Designing a minibinder against a Phycisphaeraceae NIPSNAP family protein

The target is a NIPSNAP family protein from Phycisphaeraceae, or possibly one domain of it. Its site combines an N-terminal helix with a patch of later helices and strands, both offering hydrophobic side chains bordered by arginines and lysines.

Target sequence: MPEDAGALIVRFFQRKAELVRKRSGNPDQLNTGPKRSLERPSQNSLVYELRTYTAADGKLDALESRFRDHTMDLFERHGMKNIAYWIPIDVPNTLVYVLAHQDRDAAKKSWRSFVNDQDWQRVFKASRAEGPLVVRIESVFMKATDYSPMP

Starting binder, 90 residues in three helices: SPELFIVLNILEFLLPKMKEILEDYAIEAPDQFTDYLIQLNEKEDEAEKVRNFVASSDDEKEKEKAVKKAFNSIESFFDKAFDKMEKYLQ

In silico complex, binder last:
């Protein structure tokens, strides 16, 4: 038993190192690589995050229900402000929405606390009883322009 | 049976480290990795229950069996999680 546990430690850190090596070859995929931690001070500008979810076939209604009934409230619990939610007219199985964050560091902290929320995890597990709802997620961080009529 | 507690200590040392790794992937791809965070929490609960059993039981055969079962369960989970993350990066 103790010898097996020692071997597990070695394998664990070997495999962790292999992941780090593979991520270094593709640094943009994790979006946790080195970043400047400080932007120039600005006048209370929020950071906006555009998210595009591609639902699995036949799962858009279930995905919308998960957001309507659970996810939007959970976002607010964790400091992510709901701005707007849209369904593209000409692109099927797609949900688009925007969140506001205080800054990029706040966004990272908010997402980390959100994914560890036990209510979220229960909702997530229940929502997938008949298979995955989402096959792809895209995210773009943005700042509002001075000519935008909305934030 | 100090050897059993050594094994449990190692498992409980590694579980939080796997959690930190999985968190980064679950932030990027929640629908692919949130289930792995759920399973990790279940493995943490399993390890705690086995520790309590080992601390309270006089049956050394049953203690060893319980620790071995938890070790294999967590080792298998780690392999599965690493496999999933490696495939995701391809």
């Amino acid at each position: 038993m103790p010898e097996d546990a020692g071997a597990l430690i070695v394998r664990f850190f070997q495999r962790k190192a292999e992941l780090v090596r593979k991520r270094s070859g593709n640094p943009d995929q994790l979006n946790t690589g080195p970043k400047r931690s400080l932007e120039r001070p600005s006048q209370n500008s929020l950071v906006y995050e555009l998210r595009t979810y591609t639902a699995a076939d036949g799962k858009l209604d279930a995905l919308e229900s998960r957001f309507r009934d659970h996810t939007m409230d959970l976002f607010e619990r964790h400091g992510m402000k709901n701005i707007a939610y849209w369904i593209p007219i000409d692109v099927p199985n797609t949900l688009v929405y925007v969140l506001a964050h205080q800054d990029r560091d706040a966004a990272k902290k908010s997402w980390r606390s959100f994914v560890n929320d036990q209510d979220w995890q229960r909702v997530f597990k229940a929502s997938r009883a008949e298979g995955p709802l989402v096959v792809r997620i895209e995210s773009v961080f943005m700042k509002a322009t001075d000519y935008s009529p909305m934030p | 049976s100090p050897e059993l507690f050594i094994v449990l200590n190692i498992l409980e040392f590694l579980l939080p480290k796997m959690k930190e790794i999985l968190e980064d992937y679950a932030i990027e791809a929640p629908d692919q990795f949130t289930d792995y965070l759920i399973q990790l929490n279940e493995k943490e609960d399993e390890a705690e229950k086995v520790r309590n059993f080992v601390a309270s039981s006089d049956d050394e055969k049953e203690k060893e069996k319980a620790v071995k079962k938890a070790f294999n369960s967590i080792e298998s989970f780690f392999d599965k999680a690493f496999d999933k993350m490696e495939k995701y990066l391809q």

Every gain or loss described here, like every structure, is a computational estimate rather than a measurement. Each round applies swaps to the best binder so far, called the working design.

1. E23A/T34I/D83E/E86I. Binder Glu23 pairs with target Arg112, Thr34 rests on target Phe124, and Asp83 and Glu86 both pair with target Arg15. Swapped into the working design, these changes are predicted to impair binding severely. No reliable pose emerges. Removing two acidic partners of arginines may be the cause, but no swap is tested alone.

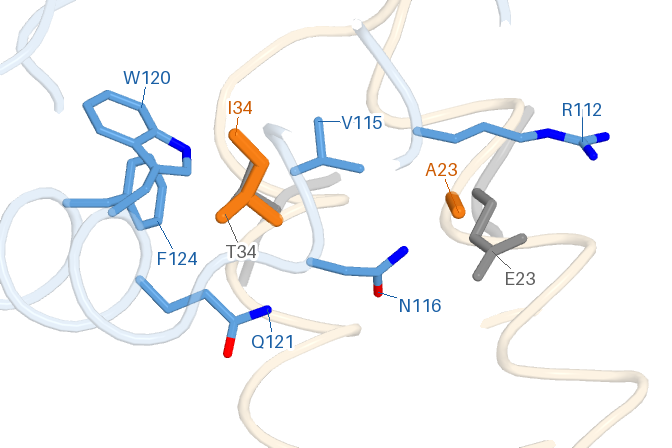
T34I and E23A near target Arg112, Asn116 and Phe124, with old side chains gray, new ones orange and target residues blue. Only one of the repeated predictions is pictured each time, with dashes for its possible hydrogen bonds; the description keeps to bonds found in a majority of the models.

2. Y25F/I27E. Binder Tyr25 grazes target Leu19 and Arg23, while Ile27 lies against target Trp111, Arg112 and Val115. Carrying this pair, the modelled complex appears more stable, and it becomes the working design. Phe25 settles onto Leu19 and Arg23, and Glu27 forms salt bridges with target Lys108 and Arg112 while still touching Trp111. Glutamate probably suits this spot because its methylenes can pack while its tip reaches the positive charges.

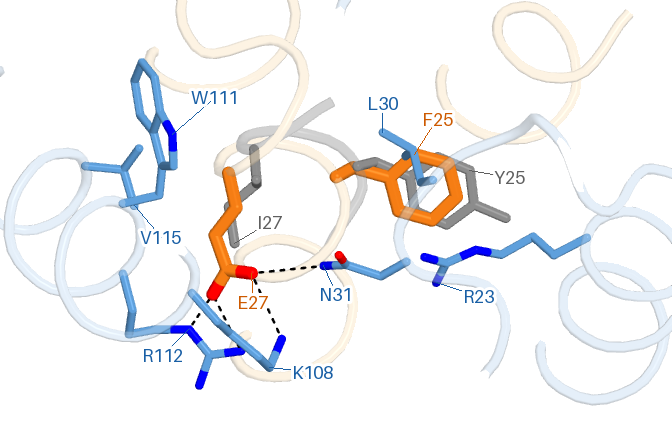
I27E and Y25F with target Arg23, Lys108, Trp111 and Arg112.

3. I10V/K17E. Binder Ile10 touches target Ala5 and Ile9, and Lys17 lies across target Phe12 and Phe13. This binder is expected to bind less avidly than the working design. It adopts a different pose, with Val10 against target Ile9, Val10 and Phe13, and Glu17 over by target Arg112 and Asn116. The swaps may make the original seating less favorable.

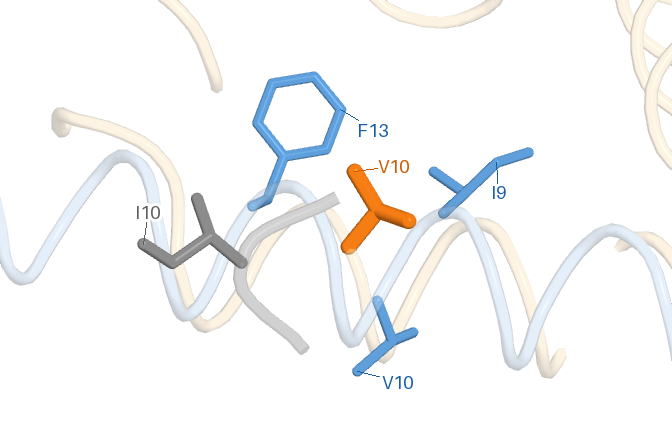
I10V with target Ile9, Val10 and Phe13, the old binder laid onto the new pose.

4. I10V/A29V/L37V/D83G. Besides Ile10, this changes binder Ala29, which skims target Ile137, Leu37, which meets target Val115, and Asp83, a partner of target Arg15. Together the swaps impair predicted binding. Val10 keeps its partners and Val29 reaches Ile137, but Val37 and Gly83 make only faint contact. The lost packing and salt bridge, plus glycine's poor helix propensity, plausibly outweigh the gain.

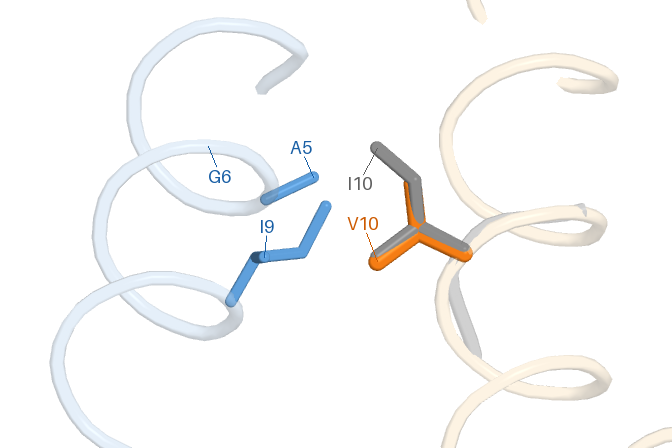
I10V beside target Ala5, Gly6 and Ile9.

5. F5Y/E27I. Binder Phe5 has no lasting target contact, while Glu27 bridges target Lys108 and Arg112. The computed complex appears less stable than with the working design. Tyr5 stays off the interface, and Ile27 touches target Trp111 and Val115 without either salt bridge. This suggests that Glu27 contributes to the gain in round 2.

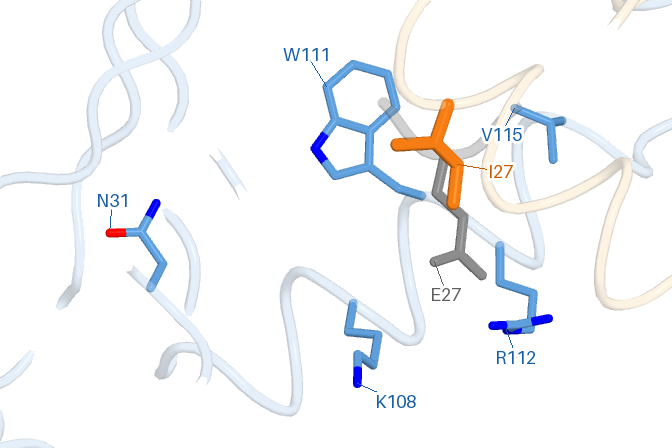
E27I among target Lys108, Trp111, Arg112 and Val115.

6. D24K/E42K. Binder Asp24 also pairs with target Lys108 and Arg112, and Glu42 brushes target Lys125. By prediction, this variant should bind less avidly. Lys24 loses both salt bridges, and Lys42 sits close to the like charge of Lys125. Putting positive side chains against a basic surface is the likely problem.

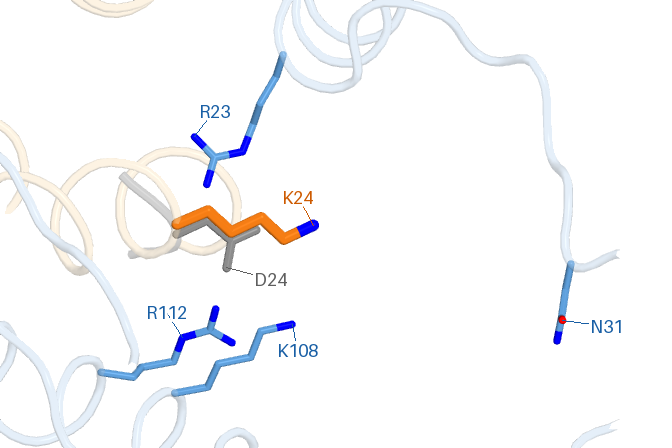
D24K near target Arg23, Lys108 and Arg112.

7. I38T/F71L/E86L/Q90E. Binder Ile38 touches target Gln121, Phe71 covers target Asp4, Ala5 and Leu8, Glu86 pairs with target Arg15, and Gln90 has no regular partner. These swaps weaken modelled binding. Leu86 rests on target Glu18 and Leu19 without the salt bridge, Leu71 misses Leu8, Thr38 scarcely reaches Gln121, and Glu90 only grazes target Lys22. Several losses probably add up.

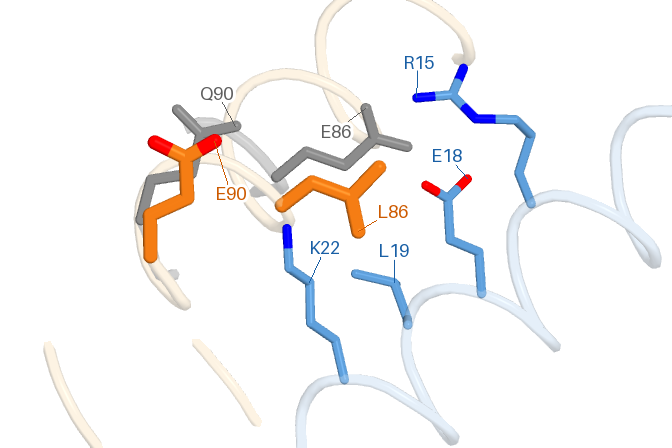
E86L and Q90E with target Arg15, Glu18, Leu19 and Lys22.

8. L14Y/E23D/P30L/F71T. Binder Leu14 nestles among target Leu8, Ile9, Phe12 and Phe13, and Pro30 against target Trp111, Phe114 and Val115. Glu23 pairs with target Arg112, and Phe71 covers the target's first helical turns. The predicted complex appears far less stable, and its pose is too uncertain to read. Tyrosine may crowd the Leu14 pocket, though any of the four could contribute.

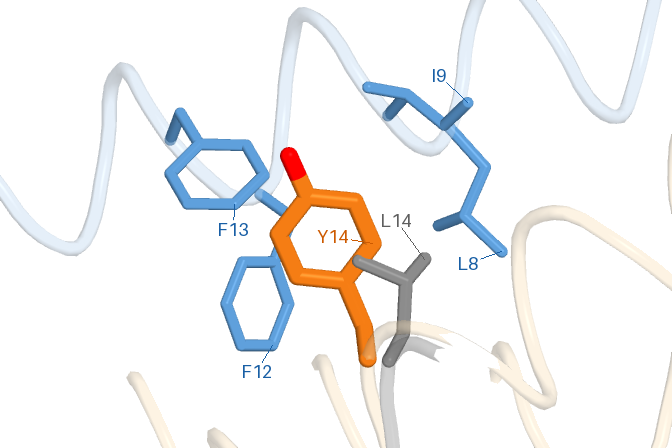
L14Y with target Leu8, Ile9, Phe12 and Phe13, the variant laid onto the earlier design's pose.

9. T34I/E86D. Binder Thr34 hydrogen-bonds to target Trp120, and Glu86 pairs with target Arg15. The expectation for this binder is less avid binding. Asp86 bridges both Arg15 and target Lys22, while Ile34 touches target Val115 and Phe124 but has no hydroxyl for Trp120. That loss, along with looser packing at binder Pro30, may explain the drop.

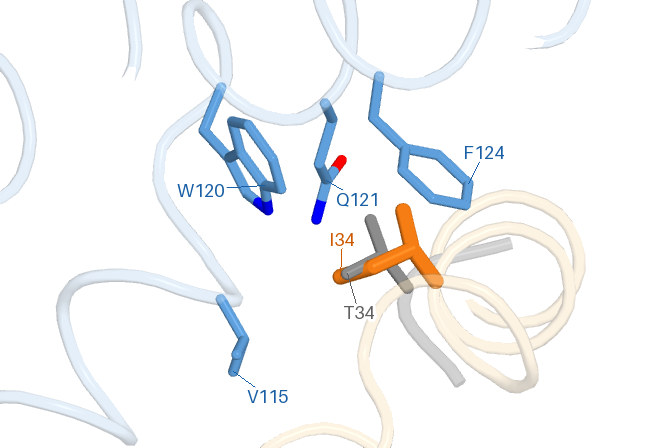
T34I near target Val115, Trp120, Gln121 and Phe124.

10. V7F/F25L/E28A/E75M. Binder Val7 touches target Met1, Pro2 and Ala5, and Phe25 target Leu19 and Arg23. Glu28 has a backbone hydrogen bond to target Arg51, and Glu75 pairs with target Arg11. The set sharply impairs predicted binding. Phe7 keeps the same neighbors, Leu25 and Ala28 nearly disengage, and Met75 meets target Leu8 with no salt bridge. Binder Leu14 also loses target Leu8 and Ile9, suggesting widespread loosening.

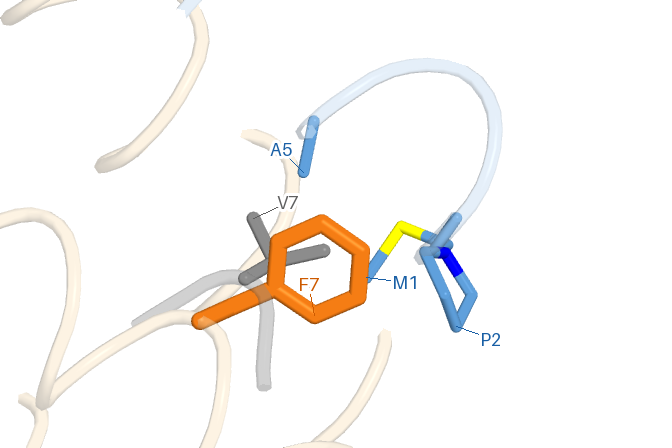
V7F beside target Met1, Pro2 and Ala5.

11. P30I/M85L. Binder Pro30 sits against target Trp111, Phe114 and Val115, and Met85 against target Leu19. With both swaps, the modelled complex appears less stable. Ile30 trades Phe114 for target Trp120, and Leu85 keeps Leu19, although binder Phe25 loses it. Proline may better shape the start of the binder's second helix, but the two effects cannot be separated.

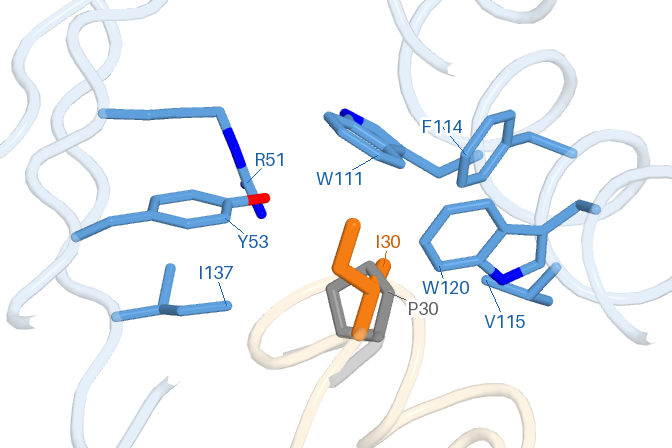
P30I among target Trp111, Phe114, Val115 and Trp120.

12. D31Q/F71R. Binder Asp31 forms a salt bridge with target Arg66, and Phe71 covers target Asp4, Ala5 and Leu8. This binder is predicted to bind less avidly. Gln31 hydrogen-bonds to Arg66, and Arg71 pairs with Asp4 but leaves Ala5. The new polar contacts apparently do not repay the lost charge pair and aromatic packing.

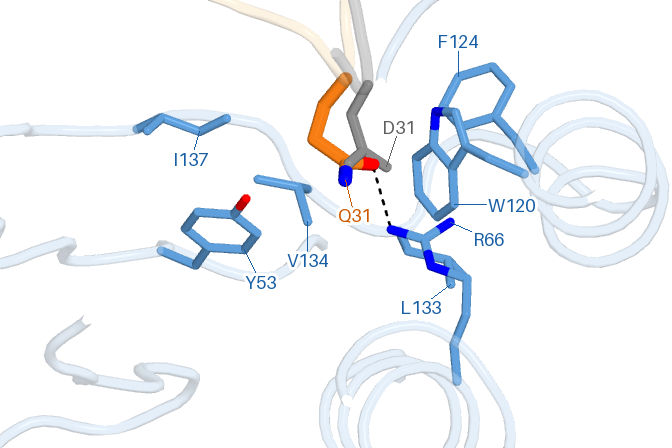
D31Q with target Tyr53, Arg66, Phe124 and Val134.

13. K17E/A26L/E27I/E46M. Binder Lys17 lies on target Phe12 and Phe13, Ala26 touches target Val115, Glu27 bridges target Lys108 and Arg112, and Glu46 is off the interface. These swaps greatly reduce computed binding, leaving no dependable pose. Losing Glu27 probably hurts, as in round 5, and leucine may be too bulky at position 26.

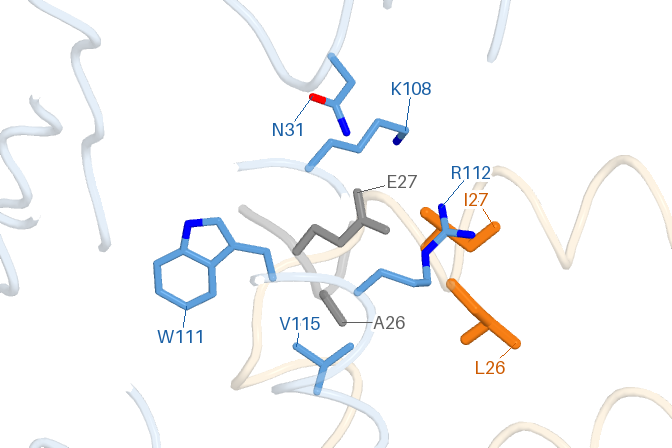
E27I and A26L near target Lys108, Arg112 and Val115, the variant laid onto the earlier design's pose.

14. I10V/Q32M/K68R/K69E. Binder Ile10 touches target Ala5 and Ile9, Gln32 hydrogen-bonds to the backbone of target Val135, Lys68 rests on target Met1, and Lys69 has no steady partner. The modelled complex appears more stable, and all four swaps enter the working design. Met32 lies along target Val134 through Ile137, and Arg68 adds a salt bridge to target Asp4. These two are the likeliest contributors, since Val10 keeps the same partners and Glu69 finds none.

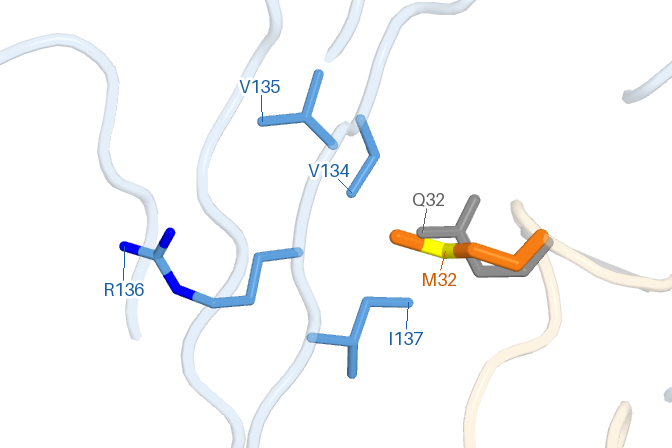
Q32M along target Val134, Val135, Arg136 and Ile137.

15. E3G/V10L/L37K/L89F. Binder Glu3 touches target Pro2, Val10 target Ala5 and Ile9, Leu37 target Val115, and Leu89 target Leu19, Lys22 and Arg23. This variant is expected to bind far less avidly. The pose shifts: Leu10 keeps its partners and Phe89 also reaches target Phe124, but Gly3 and Lys37 lose contact. A larger ring at 89 or a charge at 37 may unseat the binder.

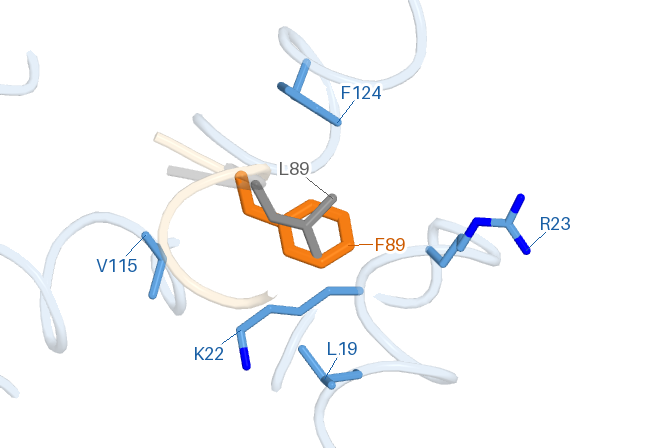
L89F with target Leu19, Lys22, Arg23 and Phe124, the old binder laid onto the new pose.

16. R68K/M85L. Binder Arg68 touches target Met1 and pairs with target Asp4, while Met85 rests on target Leu19. Swapped into the working design, the pair impairs predicted binding. Lys68 keeps only Met1, Leu85 stays on Leu19, and binder Met32 loses target Ile137. This fits a useful Arg68 salt bridge, although M85L may share the blame.

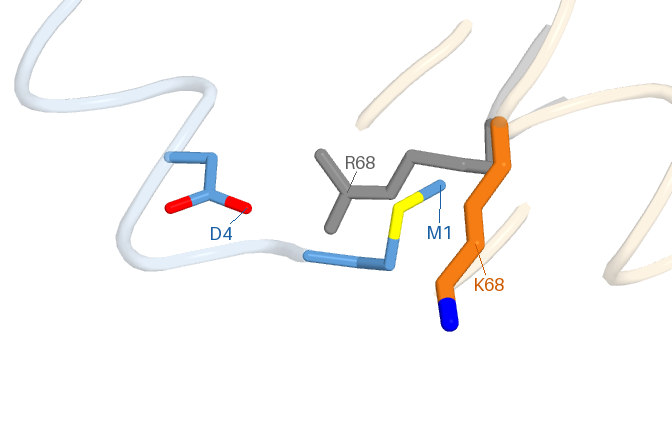
R68K beside target Met1 and Asp4.

17. K17E/M85L. Binder Lys17 spans target Phe12 and Phe13, and Met85 touches target Leu19. The computed complex appears less stable. Both new residues keep those partners, and Glu17 even pairs with target Lys16, so the local contacts do not explain the result. Packing lost at binder Phe25, Met32 and Glu75 may matter more.

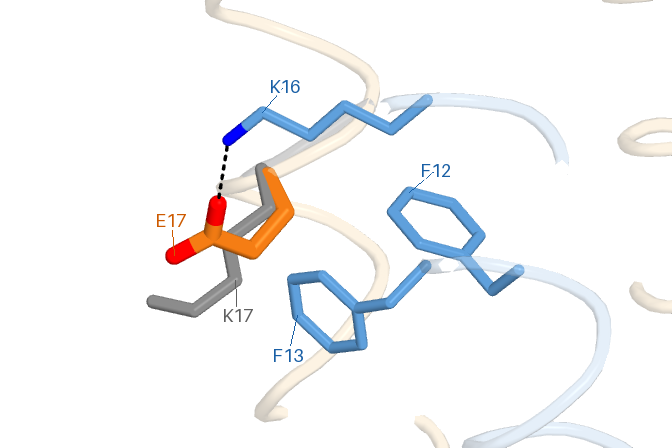
K17E with target Phe12, Phe13 and Lys16.

The best design overall comes from round 14 and carries I10V/Y25F/I27E/Q32M/K68R/K69E. It is predicted to bind far better than the start, with a confidently modelled interface.

Final sequence: SPELFIVLNVLEFLLPKMKEILEDFAEEAPDMFTDYLIQLNEKEDEAEKVRNFVASSDDEKEKEKAVREAFNSIESFFDKAFDKMEKYLQ

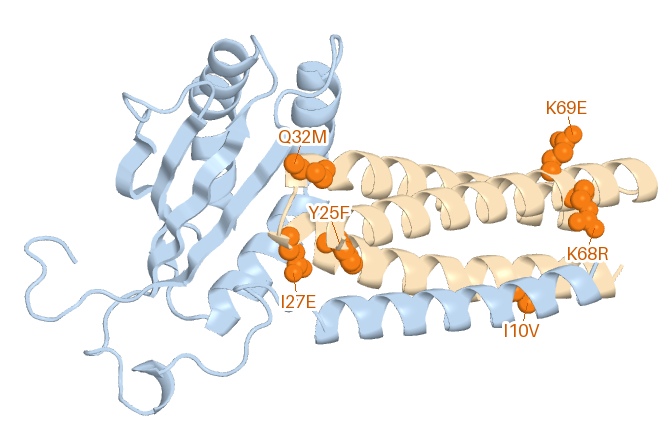
The whole final complex, with the target pale blue, the binder pale orange and side chains that differ from the start as orange spheres.

So what does this target want? The predictions favor hydrophobic packing with an acidic rim. Binder Val10, Leu14, Phe25, Phe71, Phe78, Phe82 and Met85 cover the target's N-terminal helix. On the second patch, binder Ala26, Pro30 and Leu37 supply close packing, Thr34 offers a hydroxyl to target Trp120, and the flexible Met32 follows the strand around target Val135.

Around the rim, the models favor binder acids at 23, 24 and 27 for the target's Lys108 and Arg112 pair, at 31 for its Arg66, at 75 for its Arg11, and at 79, 83 and 86 for its Arg15. The charge runs the other way at binder position 68, where arginine meets target Asp4.

The predictions argue against stripping those acids, placing lysine opposite basic residues, or resizing well-packed side chains such as Leu14, Pro30 and Phe71. Every variant containing K17E or M85L also falls behind. Since all swaps come in groups, preferences at single positions remain inferences.